# Shaping a minibinder against the ribosomal silencing factor RsfS

A tryptophan sits on a strand of RsfS, the ribosomal silencing factor of Gammaproteobacteria, in a site that mixes hydrophobic side chains with acidic ones. An 82-residue minibinder was modelled against this site, and its variants were each compared with the best design so far. All structures and binding effects described here are computed estimates that only experiments could confirm.

Target sequence: MDHVETLDWAALRDVVLASLEDMKAVDPVVLDVRGKTGITDIMVVASGNSGRHVKAIADRVVEDAREQGVRPLGVEGEDSAEWVLVDLGDVVVHVMGANTRELYRLERIWGIDDADSDASSADSSRA

Starting binder: PSEREKELLMQFIRWEARLAKRRAERVGEKMSIKQLEIFIGAVEWLIDSAKLFPPEDMREALKVFEGVKARLEYLLAEKKAQ

Predicted starting complex, target first:
Amino acid sequence: MDHVETLDWAALRDVVLASLEDMKAVDPVVLDVRGKTGITDIMVVASGNSGRHVKAIADRVVEDAREQGVRPLGVEGEDSAEWVLVDLGDVVVHVMGANTRELYRLERIWGIDDADSDASSADSSRA
Amino acid sequence: PSEREKELLMQFIRWEARLAKRRAERVGEKMSIKQLEIFIGAVEWLIDSAKLFPPEDMREALKVFEGVKARLEYLLAEKKAQ
């Protein structure tokens, strides 16, 4: 099949969202941080209901990204499985235990606390 | 505000230092002036956030952020000189 040197951030975001849905990740949220930070373009945040679930979700994100030709630049936090970060470059994925998710609203850390992050999310109505 | 909350935020800041370094190395030279300015601002915010914690806990992250900031400022100056 054709080999693409770079996967677009929107396509990569969609791969990640499909991985999260398939693994039954809780409350997935997409934060567009272009223009707010230079560290990445898109943050995807989701929760797992146990350390095992958090680890499994993160592993699936890595696996599915690799199938699209995107190798993780780094994976952090696997030891405790309370908060796992998968750095895919243009997309950074945060998979968090529920308690950790409640303590840290990544929107506050990056100043995404107004209408931009929550205005069009259909996911919040299904929780 | 618990000690666990502080530990998790410090760990997040340390991870952000690694992310920032990788991003600057991979795409910093391709960034526009505006993108570099945004990135420098984010790094400065993270430095300020790290300084709210004991220096011994944030020493490595601060070293990384200062290096990233210096690199980005160098790239910004190069682009403005073109």

The binder's first helix ran across the target from Tyr104, past Trp83, to Asp87 and Ile39. Its second helix lay against the target's Gly35 to Ile39 loop and Ile109.

## Round 1

Arginine 22 to alanine was paired with methionine 31 to arginine. In the first helix, Arg22 had rested on the target's Leu73 and formed salt bridges with Glu76 and Asp87, while Met31, in a loop, grazed the target's Gly38.

The pair was expected to reduce affinity sharply and was dropped. Ala22 hardly reached the target's Asp87, and Arg31 hydrogen-bonded to the backbone of Gly38. The lost salt bridges probably outweighed that gain, although the edits were not separated.

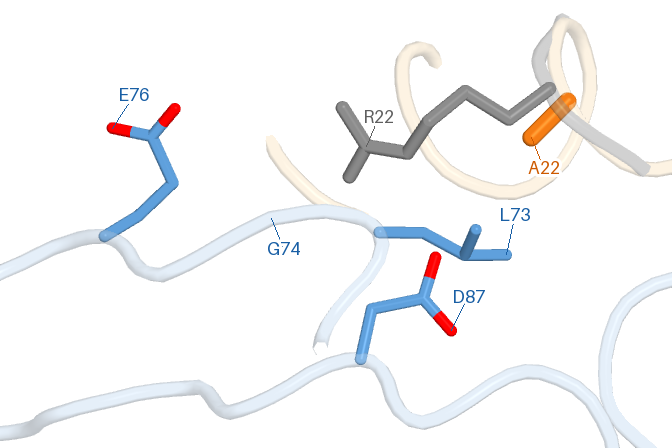
Arginine 22 to alanine, with the old side chain gray, the new one orange, and target residues Leu73, Glu76 and Asp87 blue. Only one of the repeated predictions is pictured each time, with dashes for its possible hydrogen bonds; a bond that most other predictions lack is treated as absent in the text.

## Round 2

Phenylalanine 12 to isoleucine replaced a first-helix ring that lay against the target's Trp83 and Leu106.

Affinity was expected to fall, so Phe12 stayed. Ile12 touched the target's Trp83 and Tyr104 but not Leu106, suggesting that a shorter, branched side chain filled this hydrophobic patch less well.

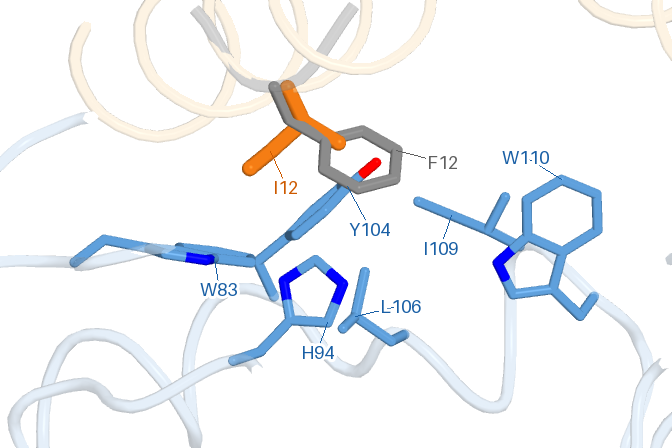
Phenylalanine 12 to isoleucine, near target Trp83, Tyr104 and Leu106.

## Round 3

Early in the first helix came glutamate 5 to leucine. Glu5 had contacted the target's Leu103 and made a backbone hydrogen bond with Tyr104.

This edit was expected to enhance affinity and was carried forward. Leu5 leaned on the target's Tyr104, while the binder's Arg4 and Leu8 gained contact with Leu103. Closer nonpolar packing may explain the gain.

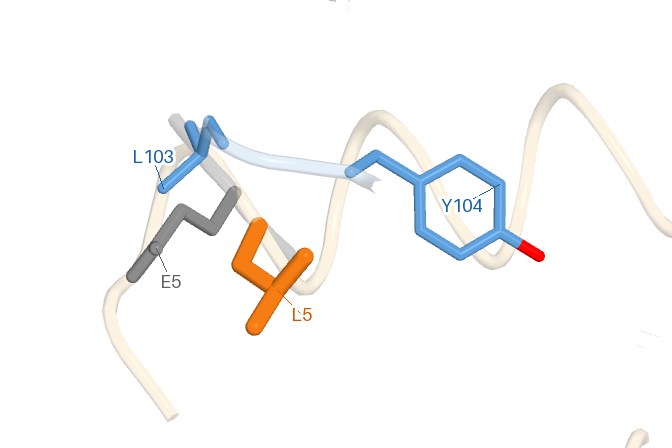
Glutamate 5 to leucine, beside target Leu103 and Tyr104.

## Round 4

Alanine 20 to tyrosine enlarged a first-helix residue whose methyl group met the target's Ile39.

A large reduction in affinity was predicted, and Ala20 was retained. Tyr20 still touched Ile39, but the binder's Leu5, Phe12 and Trp45 lost the target's Tyr104, Ile109 and Trp110, respectively. Such scattered losses suggest that the ring shifted the whole binder.

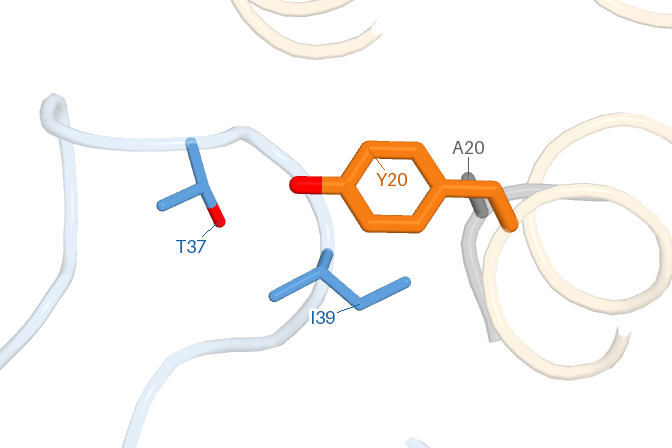
Alanine 20 to tyrosine, near target Thr37 and Ile39.

## Round 5

Arginine 22 to histidine changed the residue that lay on the target's Leu73 and bridged Glu76 and Asp87.

The edit was expected to reduce affinity greatly and was rejected. The variant could not be placed reliably on the target. Histidine is shorter than arginine and mostly uncharged, so it probably could not engage both carboxylates.

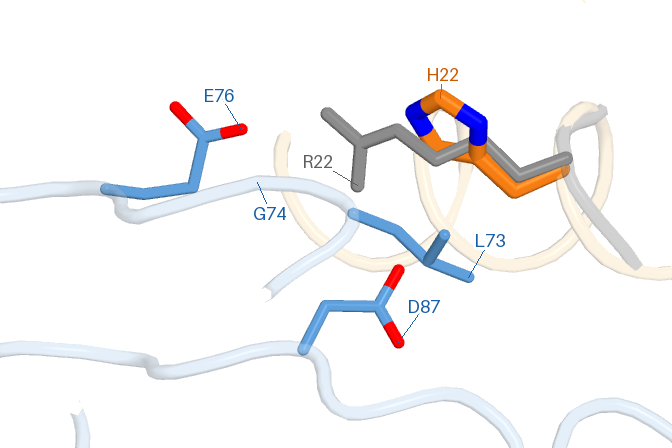
Arginine 22 to histidine, overlaid on the earlier pose beside target Leu73, Glu76 and Asp87.

## Round 6

Alanine 20 to tyrosine was combined with arginine 23 to aspartate. Both original residues had touched the target's Ile39. Arg23 also met its Thr40, hydrogen-bonded to the Gly38 backbone and formed salt bridges with Asp41 and Asp90.

Predicted affinity fell steeply, and neither edit was kept. No dependable pose emerged. Asp23 would plausibly repel the target's aspartates, but Tyr20 had been costly alone, leaving the charge reversal's share unknown.

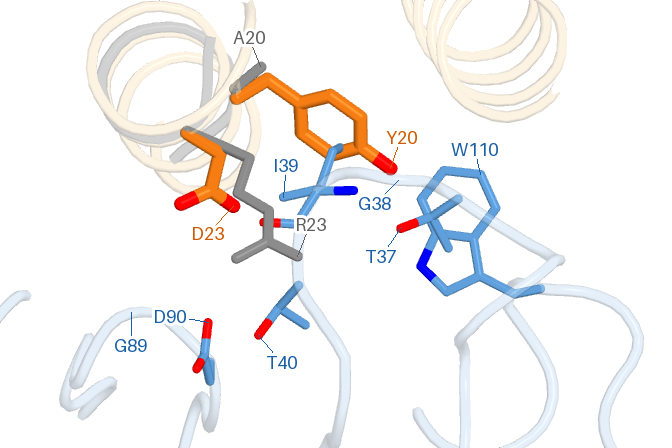
Arginine 23 to aspartate and alanine 20 to tyrosine, overlaid on the earlier pose near target Gly38, Ile39 and Asp90.

## Round 7

Midway along the first helix, tryptophan 15 to isoleucine replaced a ring system spanning the target's Glu76, Gly77, Trp83 and Leu85.

This was expected to reduce affinity substantially, so Trp15 remained. Ile15 reached only Glu76 and Leu85 of that group, apparently lacking the breadth to cover the target's Trp83.

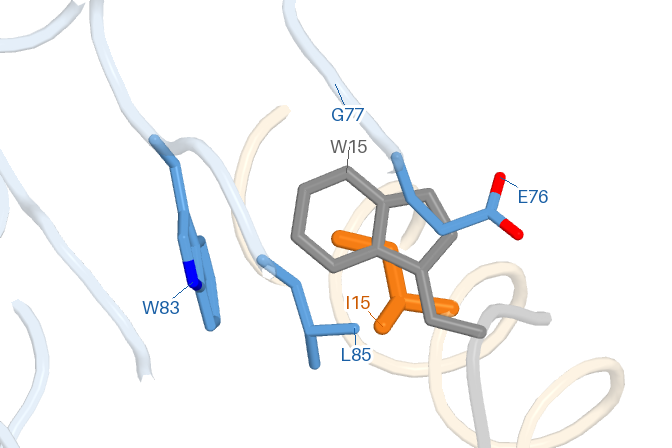
Tryptophan 15 to isoleucine, against target Glu76, Gly77, Trp83 and Leu85.

## Round 8

Phenylalanine 12 to valine came with lysine 30 to threonine. In the best design so far, Phe12 touched the target's Trp83, Tyr104, Leu106 and Ile109. Lys30, ending the first helix, had no lasting target contact.

The pair was set aside, with a large expected reduction in affinity. Val12 retained only Trp83, and Thr30 made no stable contact either. Lost packing at position 12 was the likelier cause, though it was not isolated.

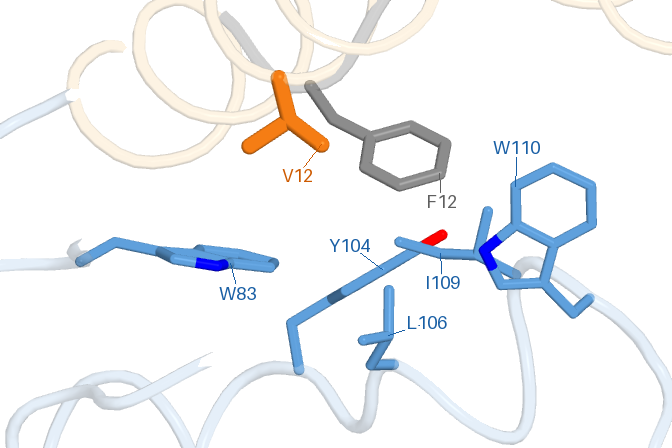
Phenylalanine 12 to valine, among target Trp83, Tyr104, Leu106 and Ile109.

## Round 9

On the second helix, isoleucine 38 to threonine altered a contact with the target's Gly35 and Thr37.

Affinity was expected to stay about the same, and Ile38 was kept. Thr38 touched both loop residues plus Lys36, so this spot seemed to accept a smaller, more polar side chain.

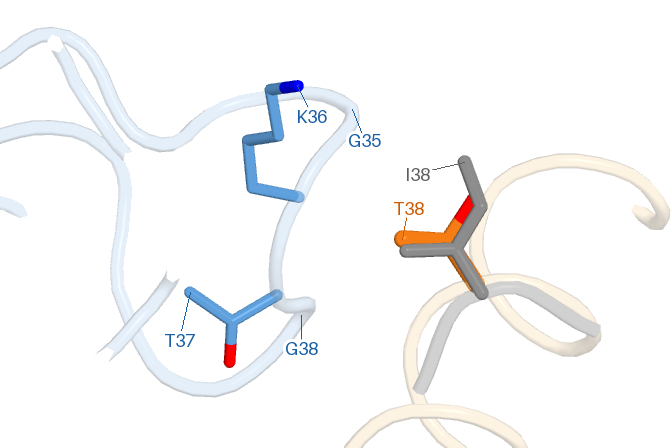
Isoleucine 38 to threonine, along target Gly35, Lys36 and Thr37.

## Round 10

Phenylalanine 12 to isoleucine was tried again, now in the Leu5 design, where the ring met the target's Trp83, Tyr104, Leu106 and Ile109.

Here it was expected to reduce affinity severely and was discarded. The modelled pose was too uncertain for contacts to explain why the penalty exceeded that in round 2.

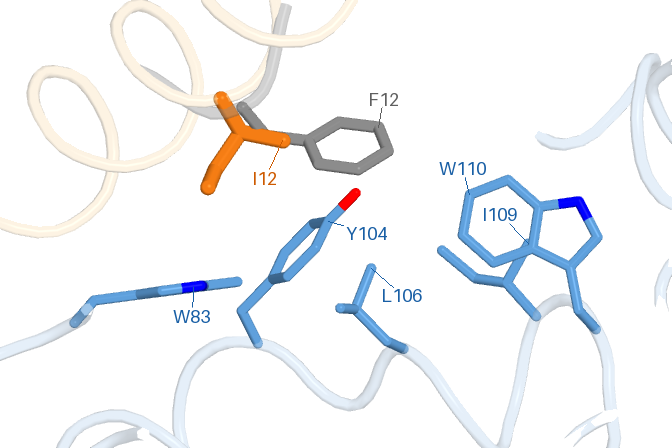
Phenylalanine 12 to isoleucine, with target Trp83, Tyr104, Leu106 and Ile109.

## Round 11

Phenylalanine 12 to methionine offered the same four target residues a flexible hydrophobic chain.

A steep drop in predicted affinity left Phe12 in place. Met12 held the target's Trp83 and Tyr104 but missed Leu106 and Ile109. Hydrophobicity alone seemed insufficient without the ring's size and shape.

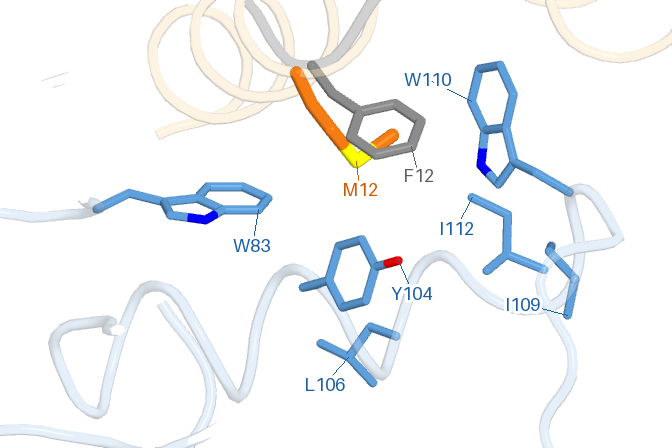
Phenylalanine 12 to methionine, near target Trp83, Tyr104, Leu106 and Ile109.

## Round 12

Leucine 46 to methionine changed a second-helix residue that only brushed the target's Ile39.

The edit was expected to reduce affinity and was not adopted. Met46 had no persistent target contact, and the binder's Phe12 and Trp45 lost the target's Ile109 and Trp110, respectively. Leu46 may have helped position those aromatic side chains.

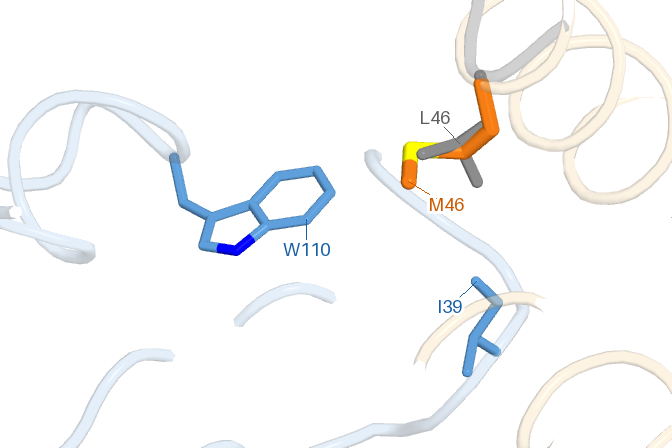
Leucine 46 to methionine, near target Ile39 and Trp110.

## Round 13

Arginine 18 to isoleucine replaced a first-helix residue that lay against the target's Glu76 and formed a salt bridge with it.

With affinity expected to rise, this became the best design so far. Ile18 scarcely met Glu76, and the binder's Phe12 lost the target's Trp83, so the contacts did not explain the gain. Exposed salt bridges can contribute little, because pairing charges means giving up favorable interactions with water.

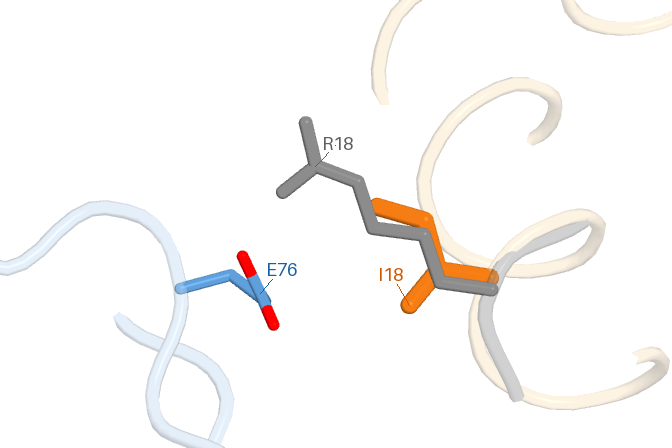
Arginine 18 to isoleucine, beside target Glu76.

## Round 14

Alanine 20 to phenylalanine and alanine 42 to phenylalanine added a ring to each contacting helix. Ala20 had touched the target's Ile39, and Ala42 its Thr37 and Trp110.

Together they were expected to reduce affinity greatly, and both alanines stayed. The rings kept those partners, but the binder's Trp45 lost the target's Trp110. Crowding was plausible, as with Tyr20, though neither edit could be blamed individually.

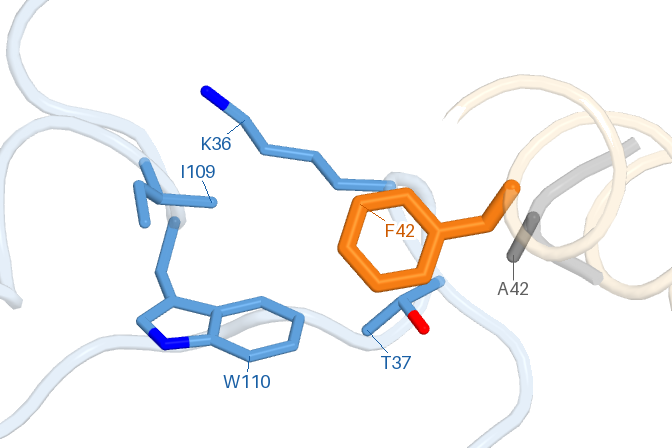
Alanine 42 to phenylalanine, near target Thr37, Ile109 and Trp110.

## Round 15

Tryptophan 15 to phenylalanine put a smaller aromatic group where the indole had covered the target's Glu76, Gly77, Trp83 and Leu85.

Little change in affinity was predicted, so Trp15 was retained. Phe15 kept all those partners except Gly77. Unlike isoleucine, it still reached the target's Trp83, suggesting that an aromatic face was what mattered.

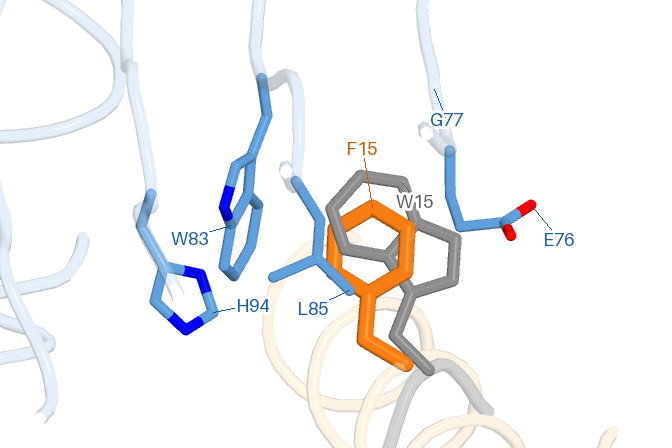
Tryptophan 15 to phenylalanine, against target Glu76, Trp83 and Leu85.

## Round 16

Leucine 5 to glutamate restored a starting residue, alongside leucine 9 to histidine one helical turn away. Both leucines had contacted the target's Tyr104, and Leu5 by now also met Leu103.

The combination was expected to enhance affinity, and both edits joined Ile18 in the best design so far. Glu5 kept the Leu103 contact, while His9 both rested against Tyr104 and hydrogen-bonded to it. That bond may have helped, since leucine had earlier been preferred at position 5, but His9 was never tested alone.

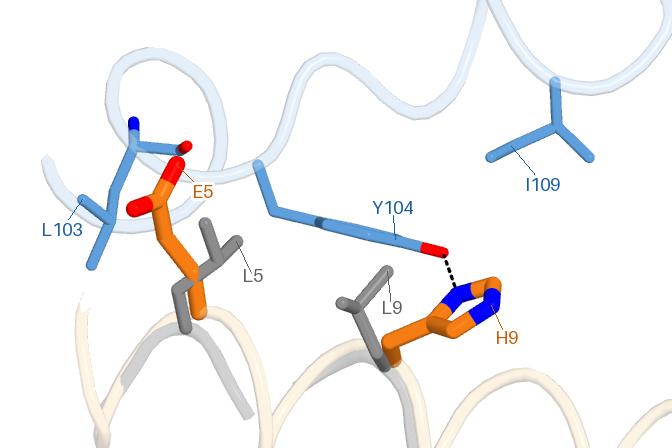
Leucine 5 to glutamate and leucine 9 to histidine, beside target Leu103 and Tyr104.

## Round 17

Leucine 19 to valine shortened a first-helix side chain nestled among the target's Ile39, Leu85, Asp87 and Val92.

Expected affinity was essentially unchanged, and Leu19 stayed. Val19 lost only Val92, while the binder's Phe12 regained the target's Trp83, perhaps in compensation.

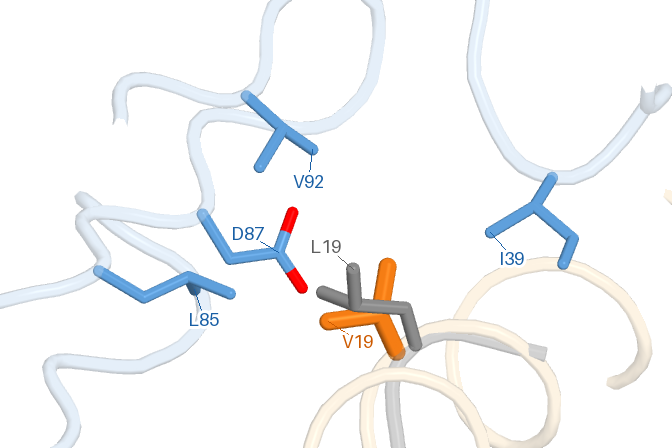
Leucine 19 to valine, among target Ile39, Leu85, Asp87 and Val92.

## Round 18

Leucine 8 to glutamine accompanied glutamine 11 to glycine in the first helix. Leu8 had contacted the target's Trp83, Thr100, Leu103 and Tyr104, whereas Gln11 just skimmed Trp83.

These edits were expected to reduce affinity and were left out. Gln8 kept only Trp83 and Tyr104, and Gly11 had no consistent target contact. Poorer hydrophobic packing, glycine's tendency to loosen helices, or both could have been responsible.

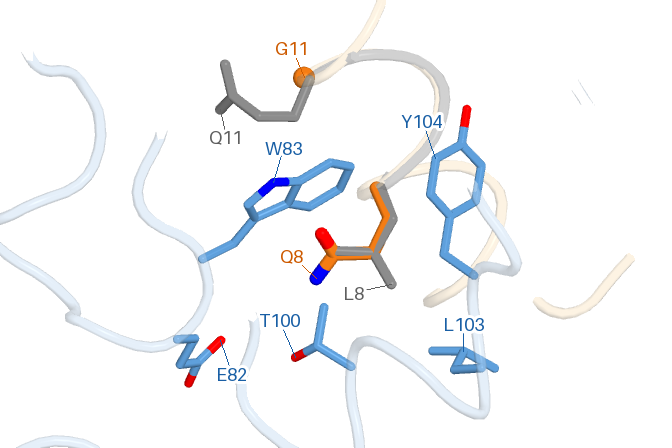
Leucine 8 to glutamine and glutamine 11 to glycine, near target Trp83, Thr100, Leu103 and Tyr104.

## The resulting design

The best design overall came from round 16. It differed from the start by leucine 9 to histidine and arginine 18 to isoleucine, which together were expected to enhance affinity greatly. Its interface was predicted with confidence.

Final binder: PSEREKELHMQFIRWEAILAKRRAERVGEKMSIKQLEIFIGAVEWLIDSAKLFPPEDMREALKVFEGVKARLEYLLAEKKAQ

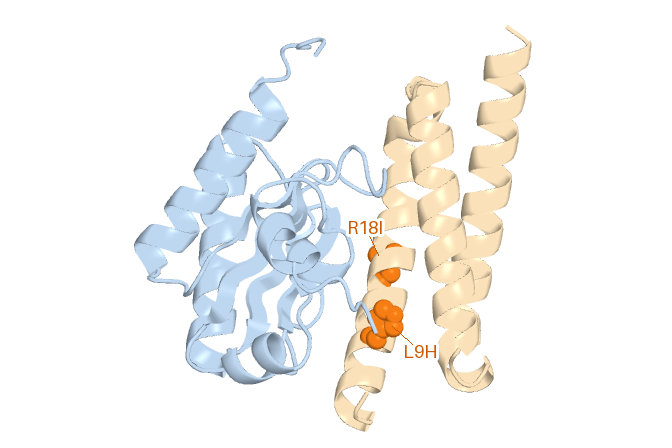
The final complex, with the target pale blue, the binder pale orange and side chains that differ from the start as orange spheres.

## What RsfS wants from a binder

The predictions favored an interface carried mainly by the first helix, with two aromatic anchors. Binder position 12 preferred phenylalanine against the target's Tyr104, Leu106 and Ile109, while position 15 accepted tryptophan or phenylalanine over Trp83 and Leu85. Arginine was favored at position 22, bridging the target's Glu76 and Asp87. The binder's Arg23 similarly paired with the target's Asp41 and Asp90, though its contribution was not isolated.

Around that core, the favored binder had Leu8 and His9 beside the target's Tyr104, isoleucine rather than arginine at position 18, and leucine at 46. Position 19 tolerated valine, and position 38 threonine. The predictions argued against nonaromatic residues at 12 or 15, against giving up the long, positive side chain at 22, and against bulky rings in place of alanine at 20 and possibly 42.